The target is a heme iron utilization protein from Opitutae.

Target sequence: MSTPESPLSSQDIARIIGHMNEDHADSVLAYAQHFGRLPEASAAQIVKLDADSLTMNAQIGNDSKTIKVPFGHSLESAHDAHMTMVQMSKAAKRALADKA

Starting antibody Fv, numbered sequentially along each chain: VH: EVQLVESGGGVVQPGGSLRLSCAASGFTFSVIDMHWVRQAPGKGLEWVSVIRWFGDRTYYADSVKGRFSISRDDSKNSLYLQMNSLRTEDTALYYCAKGPDPFNPDDDPDDTGLRVWGQGTTVTVSS VL: QSVLTQPPSASGTPGQRVTISCSGSSSIFGRYGVNWYQQLPGTAPKLLIYSNNKRASGVPDRFSGSKSGTSASLAISGLQSEDEADYYCAAGENDNSLVFGGGTKLTVL

Predicted starting complex, target first:
């Protein structure tokens, strides 16, 4: 019988935001383009992540737009965040490839 | 280039202690699960421990539980293994190993493949 | 005794196809992907195959993996003398721990 996973902590949130923005900028852009409905966005960064949603700043030309994308459930752990965001990356990239 | 360099091995008597270190470079250490794996002379690979990138989540093989303690310092890109109450059967070459990037959308989320290994540091426990 | 069972040795001649088996319980193989590692003499292990059949970066396509039921296989086609090494299968034992097979020494005759 495994121990329950720890709740999503502020330290976990900071690590996820930093890693996604630094190492997975293509996924973050795809989130803004697909889930944020901003297909003309050229860049995006996650600025907030909590159990229910992520918030991004997206660049469109010289403008910046803030987008909030709900997860559709409350994240229970860093593992849940990991699984959810990978599935979002796959969905966004697939949807954008279909439109191209 | 991803690199892992172990240090801190040596010769100790049964009941003694050692602290191993693993210096990491070339990747974002703070979001990667890190492992220790050992290999006794002439024997196969034995998983020892993991520390998850999140929280205080640490796990150990039954053979070392209660005697070994894995830790990390993300500000120094360093992994540690504190080994206490050492026994002759702990004699081995100790490797640190890097887990997969958990946010890579091309891989399965449950992927456990140890991507990169150090060259190891030797621990000898003998009278 | 390892939870994952491998033959202790295997052999082949250059150019042949060799397979190395790995047997595990249905609880492990039903839930976890199988990884394969190569250990050349005097060196650290190197990941060859992960998630049953995915090749790690830089691994030639003559290495392949498969899993069916309680058995997994590493196949090496076009066997070369530098393939002489120890090969380990591995998998999750539960959600938080790993297990290695006992290893197979491959000799290239």
């Amino acid at each position: 019988m495994s121990t329950p996973e720890s709740p999503l902590s502020s330290q976990d949130i900071a690590r996820i935001i930093g890693h996604m923005n630094e190492d997975h900028a293509d996924s973050v852009l795809a989130y803004a383009q697909h889930f944020g409905r901003l297909p003309e966005a050229s860049a995006a960064q996650i600025v907030k992540l909590d159990a229910d949603s992520l918030t991004m700043n997206a660049q469109i030309g010289n403008d910046s737009k803030t987008i909030k994308v709900p997860f559709g459930h409350s994240l229970e752990s860093a593992h849940d965040a990991h699984m959810t965001m990978v599935q979002m990356s796959k969905a966004a990239k697939r949807a954008l490839a279909d439109k191209a | 280039e991803v690199q892992l360099v172990e240090s801190g091995g040596g010769v100790v008597q049964p009941g003694g202690s050692l602290r191993l270190s693993c210096a990491a470079s070339g990747f974002t250490f703070s979001v990667i699960d890190m492992h220790w794996v050992r290999q006794a002379p002439g024997k196969g690979l034995e998983w020892v421990s993991v520390i998850r990138w999140f929280g205080d989540r640490t796990y150990y093989a039954d053979s070392v539980k209660g005697r070994f303690s894995i830790s990390r310092d993300d500000s120094k890109n360093s992994l540690y293994l504190q080994m206490n109450s050492l026994r002759t059967e702990d004699t081995a070459l100790y490797y640190c190993a890097k887990g997969p990037d958990p946010f890579n959308p091309d891989d399965d989320p449950d992927d456990t493949g140890l991507r990169v290994w150090g060259q190891g540091t030797t621990v000898t426990v003998s009278s | 005794q390892s939870v994952l069972t491998q033959p202790p040795s295997a052999s082949g001649t250059p150019g042949q196809r060799v397979t190395i088996s790995c047997s595990g319980s249905s609880s492990i193989f039903g839930r976890y992907g199988v990884n394969w590692y190569q250990q050349l003499p005097g060196t650290a292990p190197k990941l060859l195959i992960y998630s049953n059949n995915k090749r790690a970066s830089g691994v030639p396509d003559r290495f392949s993996g498969s899993k069916s039921g309680t058995s997994a296989s590493l196949a090496i086609s076009g066997l070369q003398s530098e393939d002489e090494a120890d090969y380990y299968c591995a998998a999750g034992e539960n959600d938080n721990s790993l297990v290695f097979g006992g290893g197979t020494k491959l000799t290239v005759l």

All structures and binding outcomes described here are computed predictions, and none comes from an experiment.

## Round 1: VH D101Y

Mutating D to Y at position 101 of VH lowers predicted affinity relative to the starting design, our first reference. In CDR-H3, D101 hydrogen-bonds to target H19 and H24. The mutant cannot be placed reliably, so its contacts are unknown, but a bulky neutral ring is probably a poor substitute for a compact carboxylate.

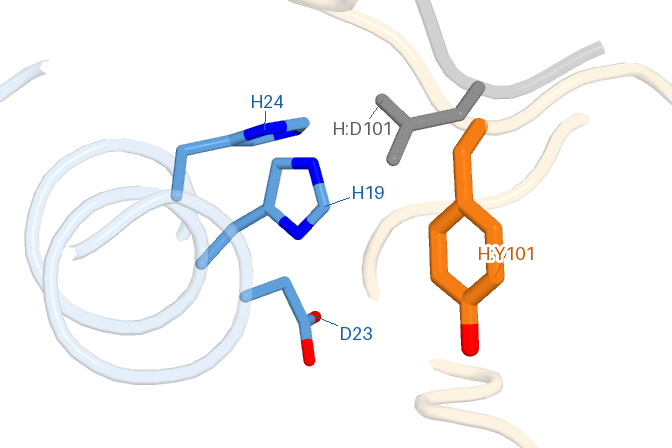
VH D to Y at position 101, with the old side chain gray, the new one orange, and target H19, D23 and H24 blue. The close-ups each come from a single predicted structure, whose polar contacts are dashed; the text counts only contacts that most of the models share.

## Round 2: VH D101N

With D to N at position 101 of VH, predicted affinity falls sharply. The bonds to target H19 and H24 can no longer be assessed, because the modelled complex is uncertain. Asparagine has nearly the shape of aspartate, which suggests that these histidines favor the negative charge or the paired acceptor oxygens.

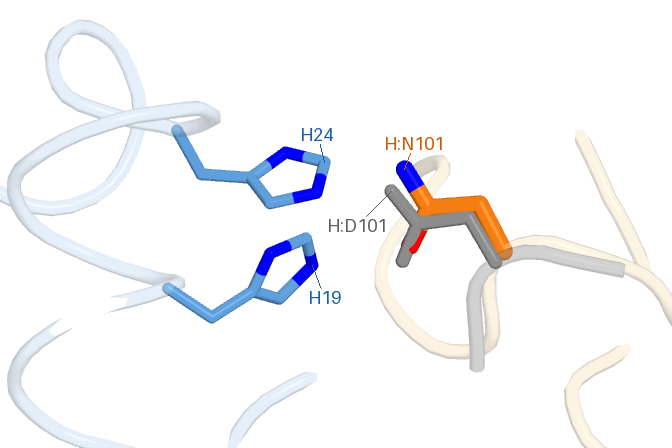
VH D to N at position 101, overlaid on the reference pose beside target H19 and H24.

## Round 3: VH W53F

Changing W to F at position 53 of VH is expected to give a weaker binder. W53, in CDR-H2, rests against target R15, I16 and A78 and makes a backbone hydrogen bond with R15. No dependable binding geometry emerges for the mutant. Perhaps the smaller, entirely nonpolar ring suits this site less well.

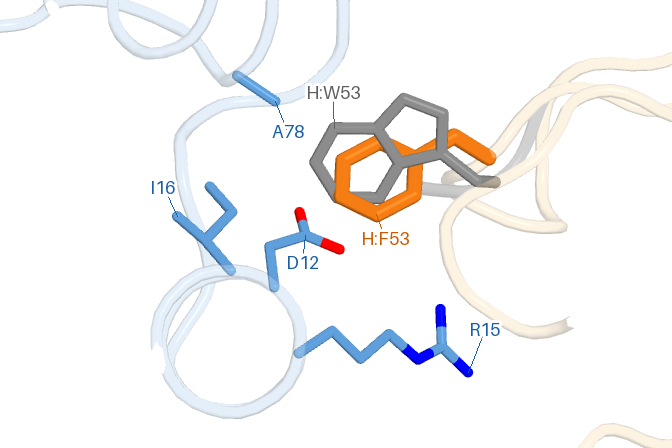
VH W to F at position 53, with target D12, R15, I16 and A78.

## Round 4: VH G55R

Predicted binding is essentially unchanged by G to R at position 55 of VH. This CDR-H2 glycine only grazes target D12 and R15, whereas arginine hydrogen-bonds to the backbone of target P7. The cost of ordering a long side chain may cancel that gain, and the mutation is not kept.

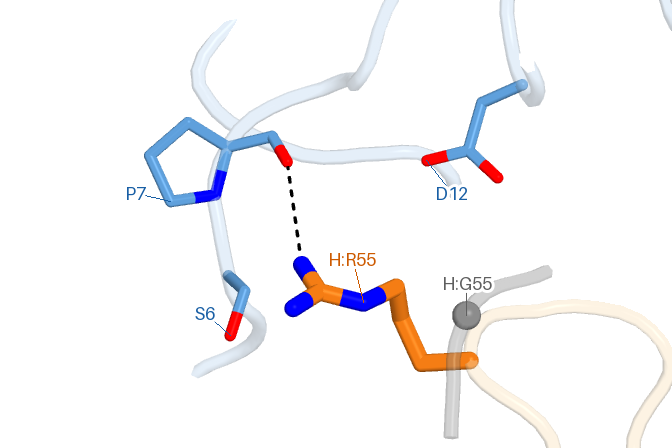
VH G to R at position 55, near target S6, P7 and D12.

## Round 5: VH G99A

Mutating G to A at position 99 of VH leaves predicted affinity about level. Neither residue makes a lasting contact with the target from this CDR-H3 position, so the added methyl group has little to offer. The starting design remains the reference.

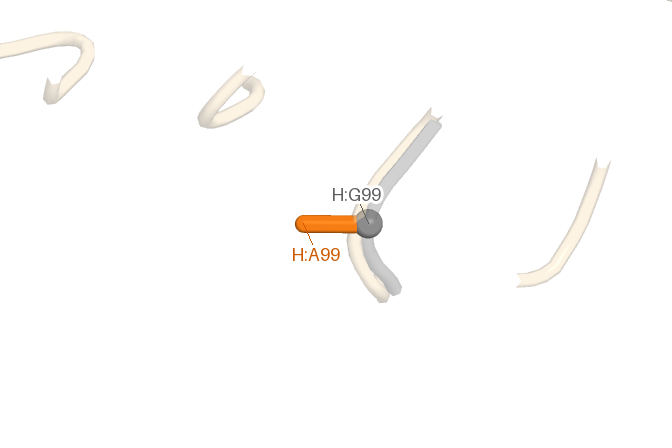
VH G to A at position 99, with no target residue near enough to draw.

## Round 6: VH T28S and R57K

VH receives T to S at position 28 and R to K at position 57, and predicted binding is improved. In CDR-H1, S28 keeps threonine's hydrogen bond to target D23 and adds both a hydrogen bond and packing with H19. In CDR-H2, K57 only brushes target E5, which arginine lay against. VH W53 also loses its packing with target R15.

The new histidine contacts may outweigh these losses, but this round cannot assign credit to either mutation. Both enter the reference.

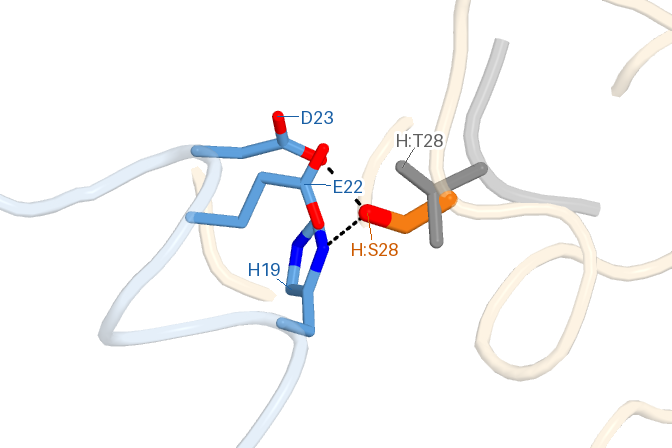
VH T to S at position 28, with target H19, E22 and D23.

## Round 7: VH D101V and F103T

Combining D to V at position 101 with F to T at position 103 in VH greatly reduces predicted binding. In the reference, D101 bonds to target H19 and H24, while F103 nestles among target I16, H19, M20, H82 and M85. Valine's side chain cannot hydrogen-bond, and threonine is probably too small for that pocket. The mutant has no trustworthy placement, and the two effects cannot be separated.

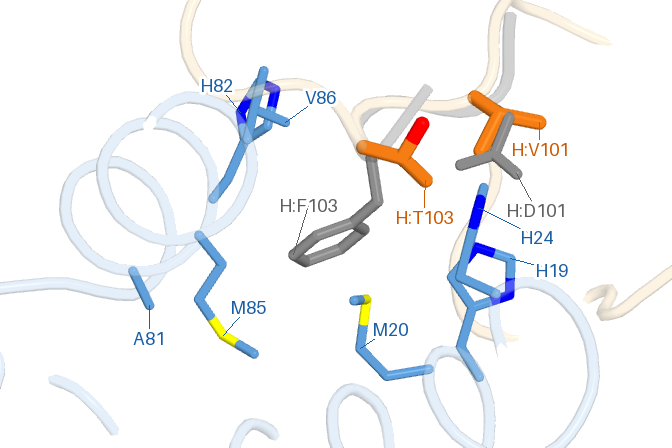
VH D to V at position 101 and F to T at position 103, overlaid on the reference pose with target H19, M20, H24, H82 and M85.

## Round 8: VH W53Y

Predicted affinity rises markedly with W to Y at position 53 of VH. Tyrosine keeps the backbone hydrogen bond with target R15 and the packing against I16. It gives up target A78, but presses against R15 and H82 and hydrogen-bonds to H82. Nearby, VH S30 gains a backbone hydrogen bond with target R15 and VH F54 gains contact with target L8 and D12, while VH S28 loses its bond to target H19.

Since phenylalanine lowered predicted affinity here, the hydroxyl reaching target H82 is a likely source of the gain. This design becomes the reference.

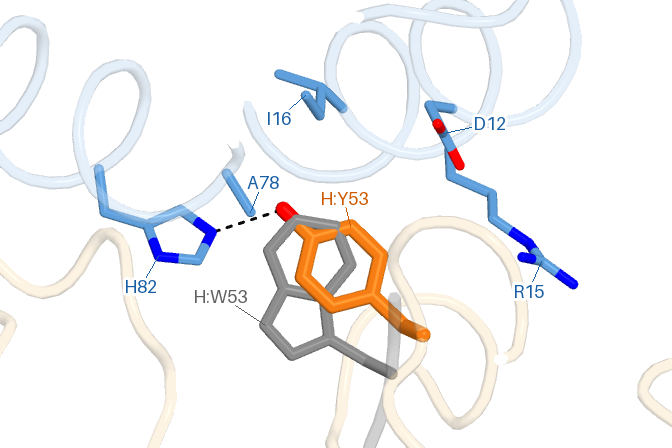
VH W to Y at position 53, among target D12, R15, I16, A78 and H82.

## Round 9: VH F54K

The design with F to K at position 54 of VH is far inferior by the score. F54, in CDR-H2, lies against target P7, L8, D12 and A78, a mostly nonpolar patch. How the mutant would sit is unclear, but burying a charge there is plausibly costly, even with an aspartate nearby.

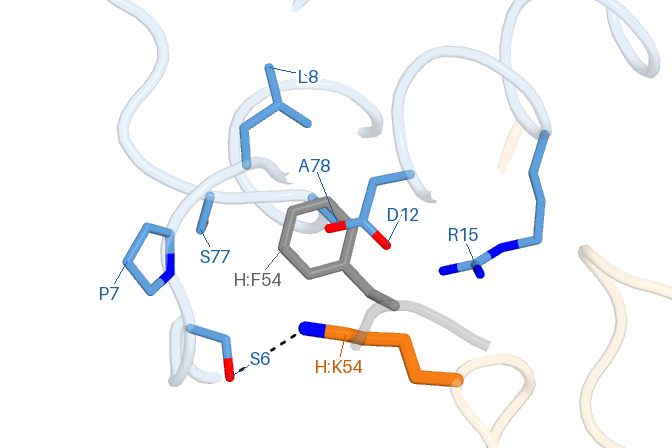
VH F to K at position 54, with target P7, L8, D12, R15 and A78.

## Round 10: VH F54R and N104E

Pairing F to R at position 54 with N to E at position 104 in VH makes predicted affinity much lower. The ring covering target P7, L8, D12 and A78 is removed, whereas N104 in CDR-H3 only skims target H24 and V86. No reliable complex is predicted. The resemblance to round 9 points toward the positive charge at position 54, although the glutamate may contribute.

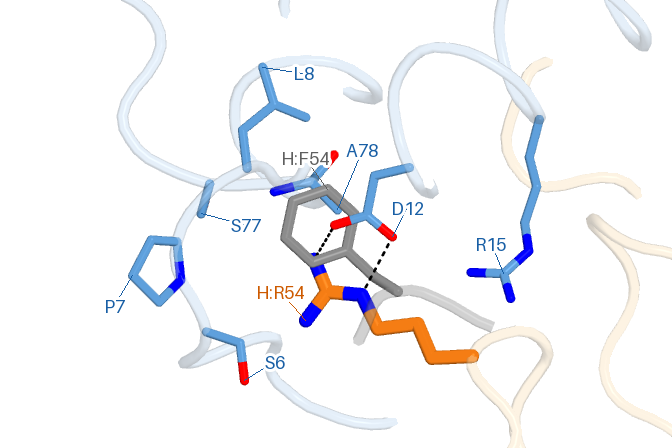
VH F to R at position 54, beside target P7, L8, D12, R15 and A78.

## Round 11: VH Y53N

A much weaker binder is expected from Y to N at position 53 of VH. Asparagine holds none of tyrosine's contacts with target R15, I16 and H82. The backbone hydrogen bonds of VH S30 and G55, with target R15 and D12 respectively, also disappear, as does the packing of VH F54 against target L8.

VH S28 regains its bond to target H19 and VH F103 reaches target H24, without making up the loss. A polar group apparently needs the reach and surface of a ring here.

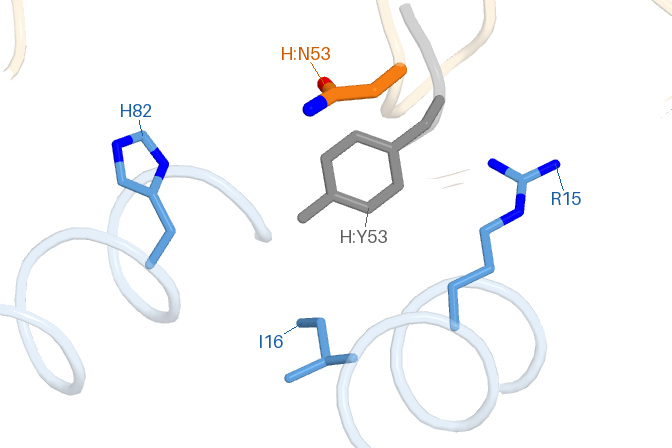
VH Y to N at position 53, with target R15, I16 and H82.

## Round 12: VH D110L

Predicted affinity holds roughly steady after D to L at position 110 of VH. The CDR-H3 aspartate hydrogen-bonds to target H79, and leucine leans against that histidine instead. The two interactions seem to be of similar value, and the reference keeps aspartate.

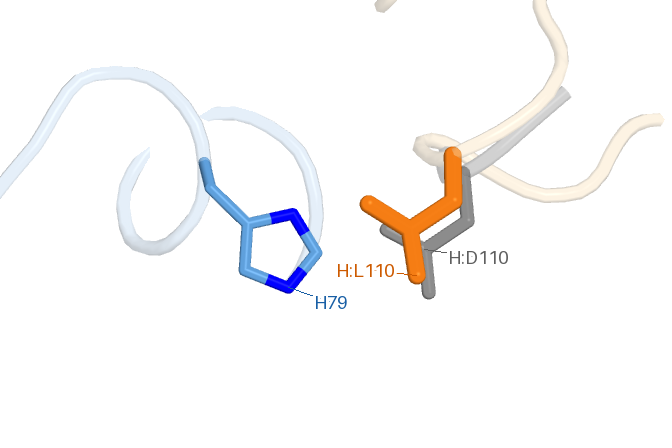
VH D to L at position 110, next to target H79.

## Round 13: VH S28T

Reverting S to T at position 28 of VH leaves predicted binding about the same. Both hydroxyl side chains bond to target D23. Serine stays, although it shows no clear advantage now that its bond to target H19 is gone. Because the reference has changed, this does not settle which mutation mattered in round 6.

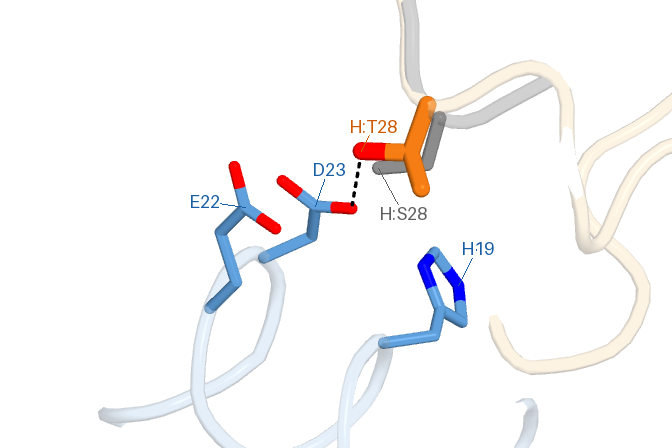
VH S to T at position 28, near target H19, E22 and D23.

## Round 14: VH P102V

With P to V at position 102 of VH, predicted affinity falls steeply. P102 sits against target H82, while the valine mutant has no well-defined position on the target. Valine is also nonpolar, so proline's particular contribution may be to shape CDR-H3 and hold its neighbors D101 and F103 in place.

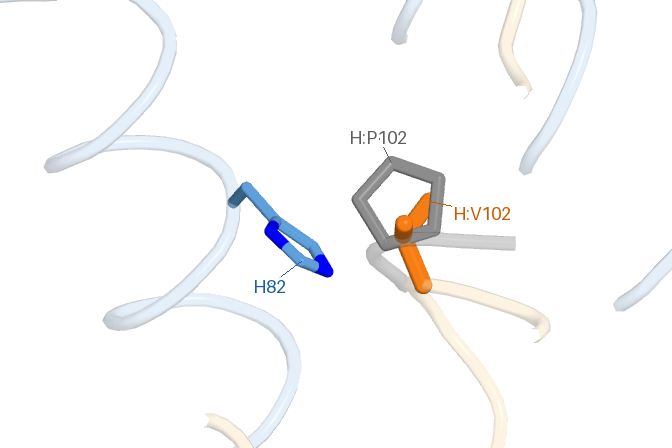
VH P to V at position 102, beside target H82.

## Round 15: VH F54V

Mutating F to V at position 54 of VH gives higher predicted affinity. Valine retains contact with target A78 but drops P7, L8 and D12, and VH S30 loses its backbone hydrogen bond with target R15. These losses do not explain the gain. Together with rounds 9 and 10, the result suggests that nonpolar character matters more here than size. V54 joins the reference.

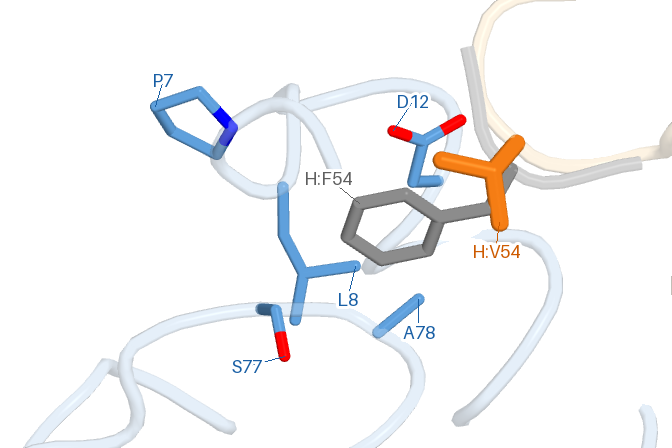
VH F to V at position 54, with target P7, L8, D12, S77 and A78.

## Round 16: VH K57T

Changing K to T at position 57 of VH makes little difference to predicted binding. Lysine has only a glancing contact with target S6, and threonine has no persistent partner, so the position appears peripheral. Lysine is retained.

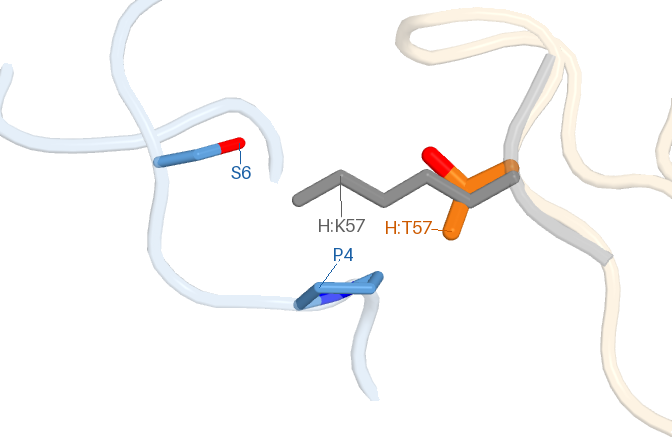
VH K to T at position 57, near target P4 and S6.

## The resulting design

The best design is the reference from round 15, which is far superior to the start by the score. Its mutations are all in VH: T to S at position 28, W to Y at position 53, F to V at position 54 and R to K at position 57.

Final sequence: VH: EVQLVESGGGVVQPGGSLRLSCAASGFSFSVIDMHWVRQAPGKGLEWVSVIRYVGDKTYYADSVKGRFSISRDDSKNSLYLQMNSLRTEDTALYYCAKGPDPFNPDDDPDDTGLRVWGQGTTVTVSS VL: QSVLTQPPSASGTPGQRVTISCSGSSSIFGRYGVNWYQQLPGTAPKLLIYSNNKRASGVPDRFSGSKSGTSASLAISGLQSEDEADYYCAAGENDNSLVFGGGTKLTVL

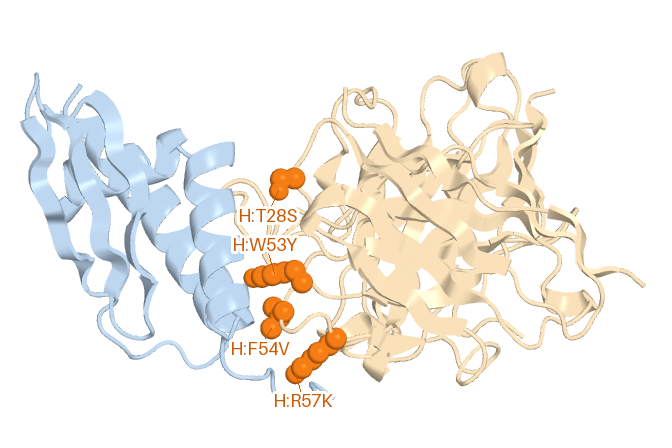
The whole final complex, with the target pale blue, the binder pale orange and the mutated side chains as orange spheres.

## What this target wants

The predictions favor an interface carried by VH against a largely helical, histidine-rich surface. In CDR-H3, they favor aspartate at 101 for target H19 and H24, and proline at 102 against target H82. F103 fills the pocket around target I16, M20 and M85, so a large nonpolar ring looks appropriate, although it is never mutated alone. VH P105 and P109 extend the packing to target S89, M83 and V86.

In CDR-H2, the preferred residues are tyrosine at 53, offering a ring and a hydroxyl to target H82, and compact, nonpolar valine at 54 against target A78. In the final model, VH V31 packs against target R15, I16 and H19, and VH D56 and D74 form salt bridges with R15, though these binder positions are untested. VH positions 28, 55, 57, 99 and 110 tolerate the alternatives tried.

For predicted affinity, avoid removing the carboxylate at VH 101, replacing the proline at 102, using phenylalanine or a short polar residue at 53, or placing a positive charge at 54.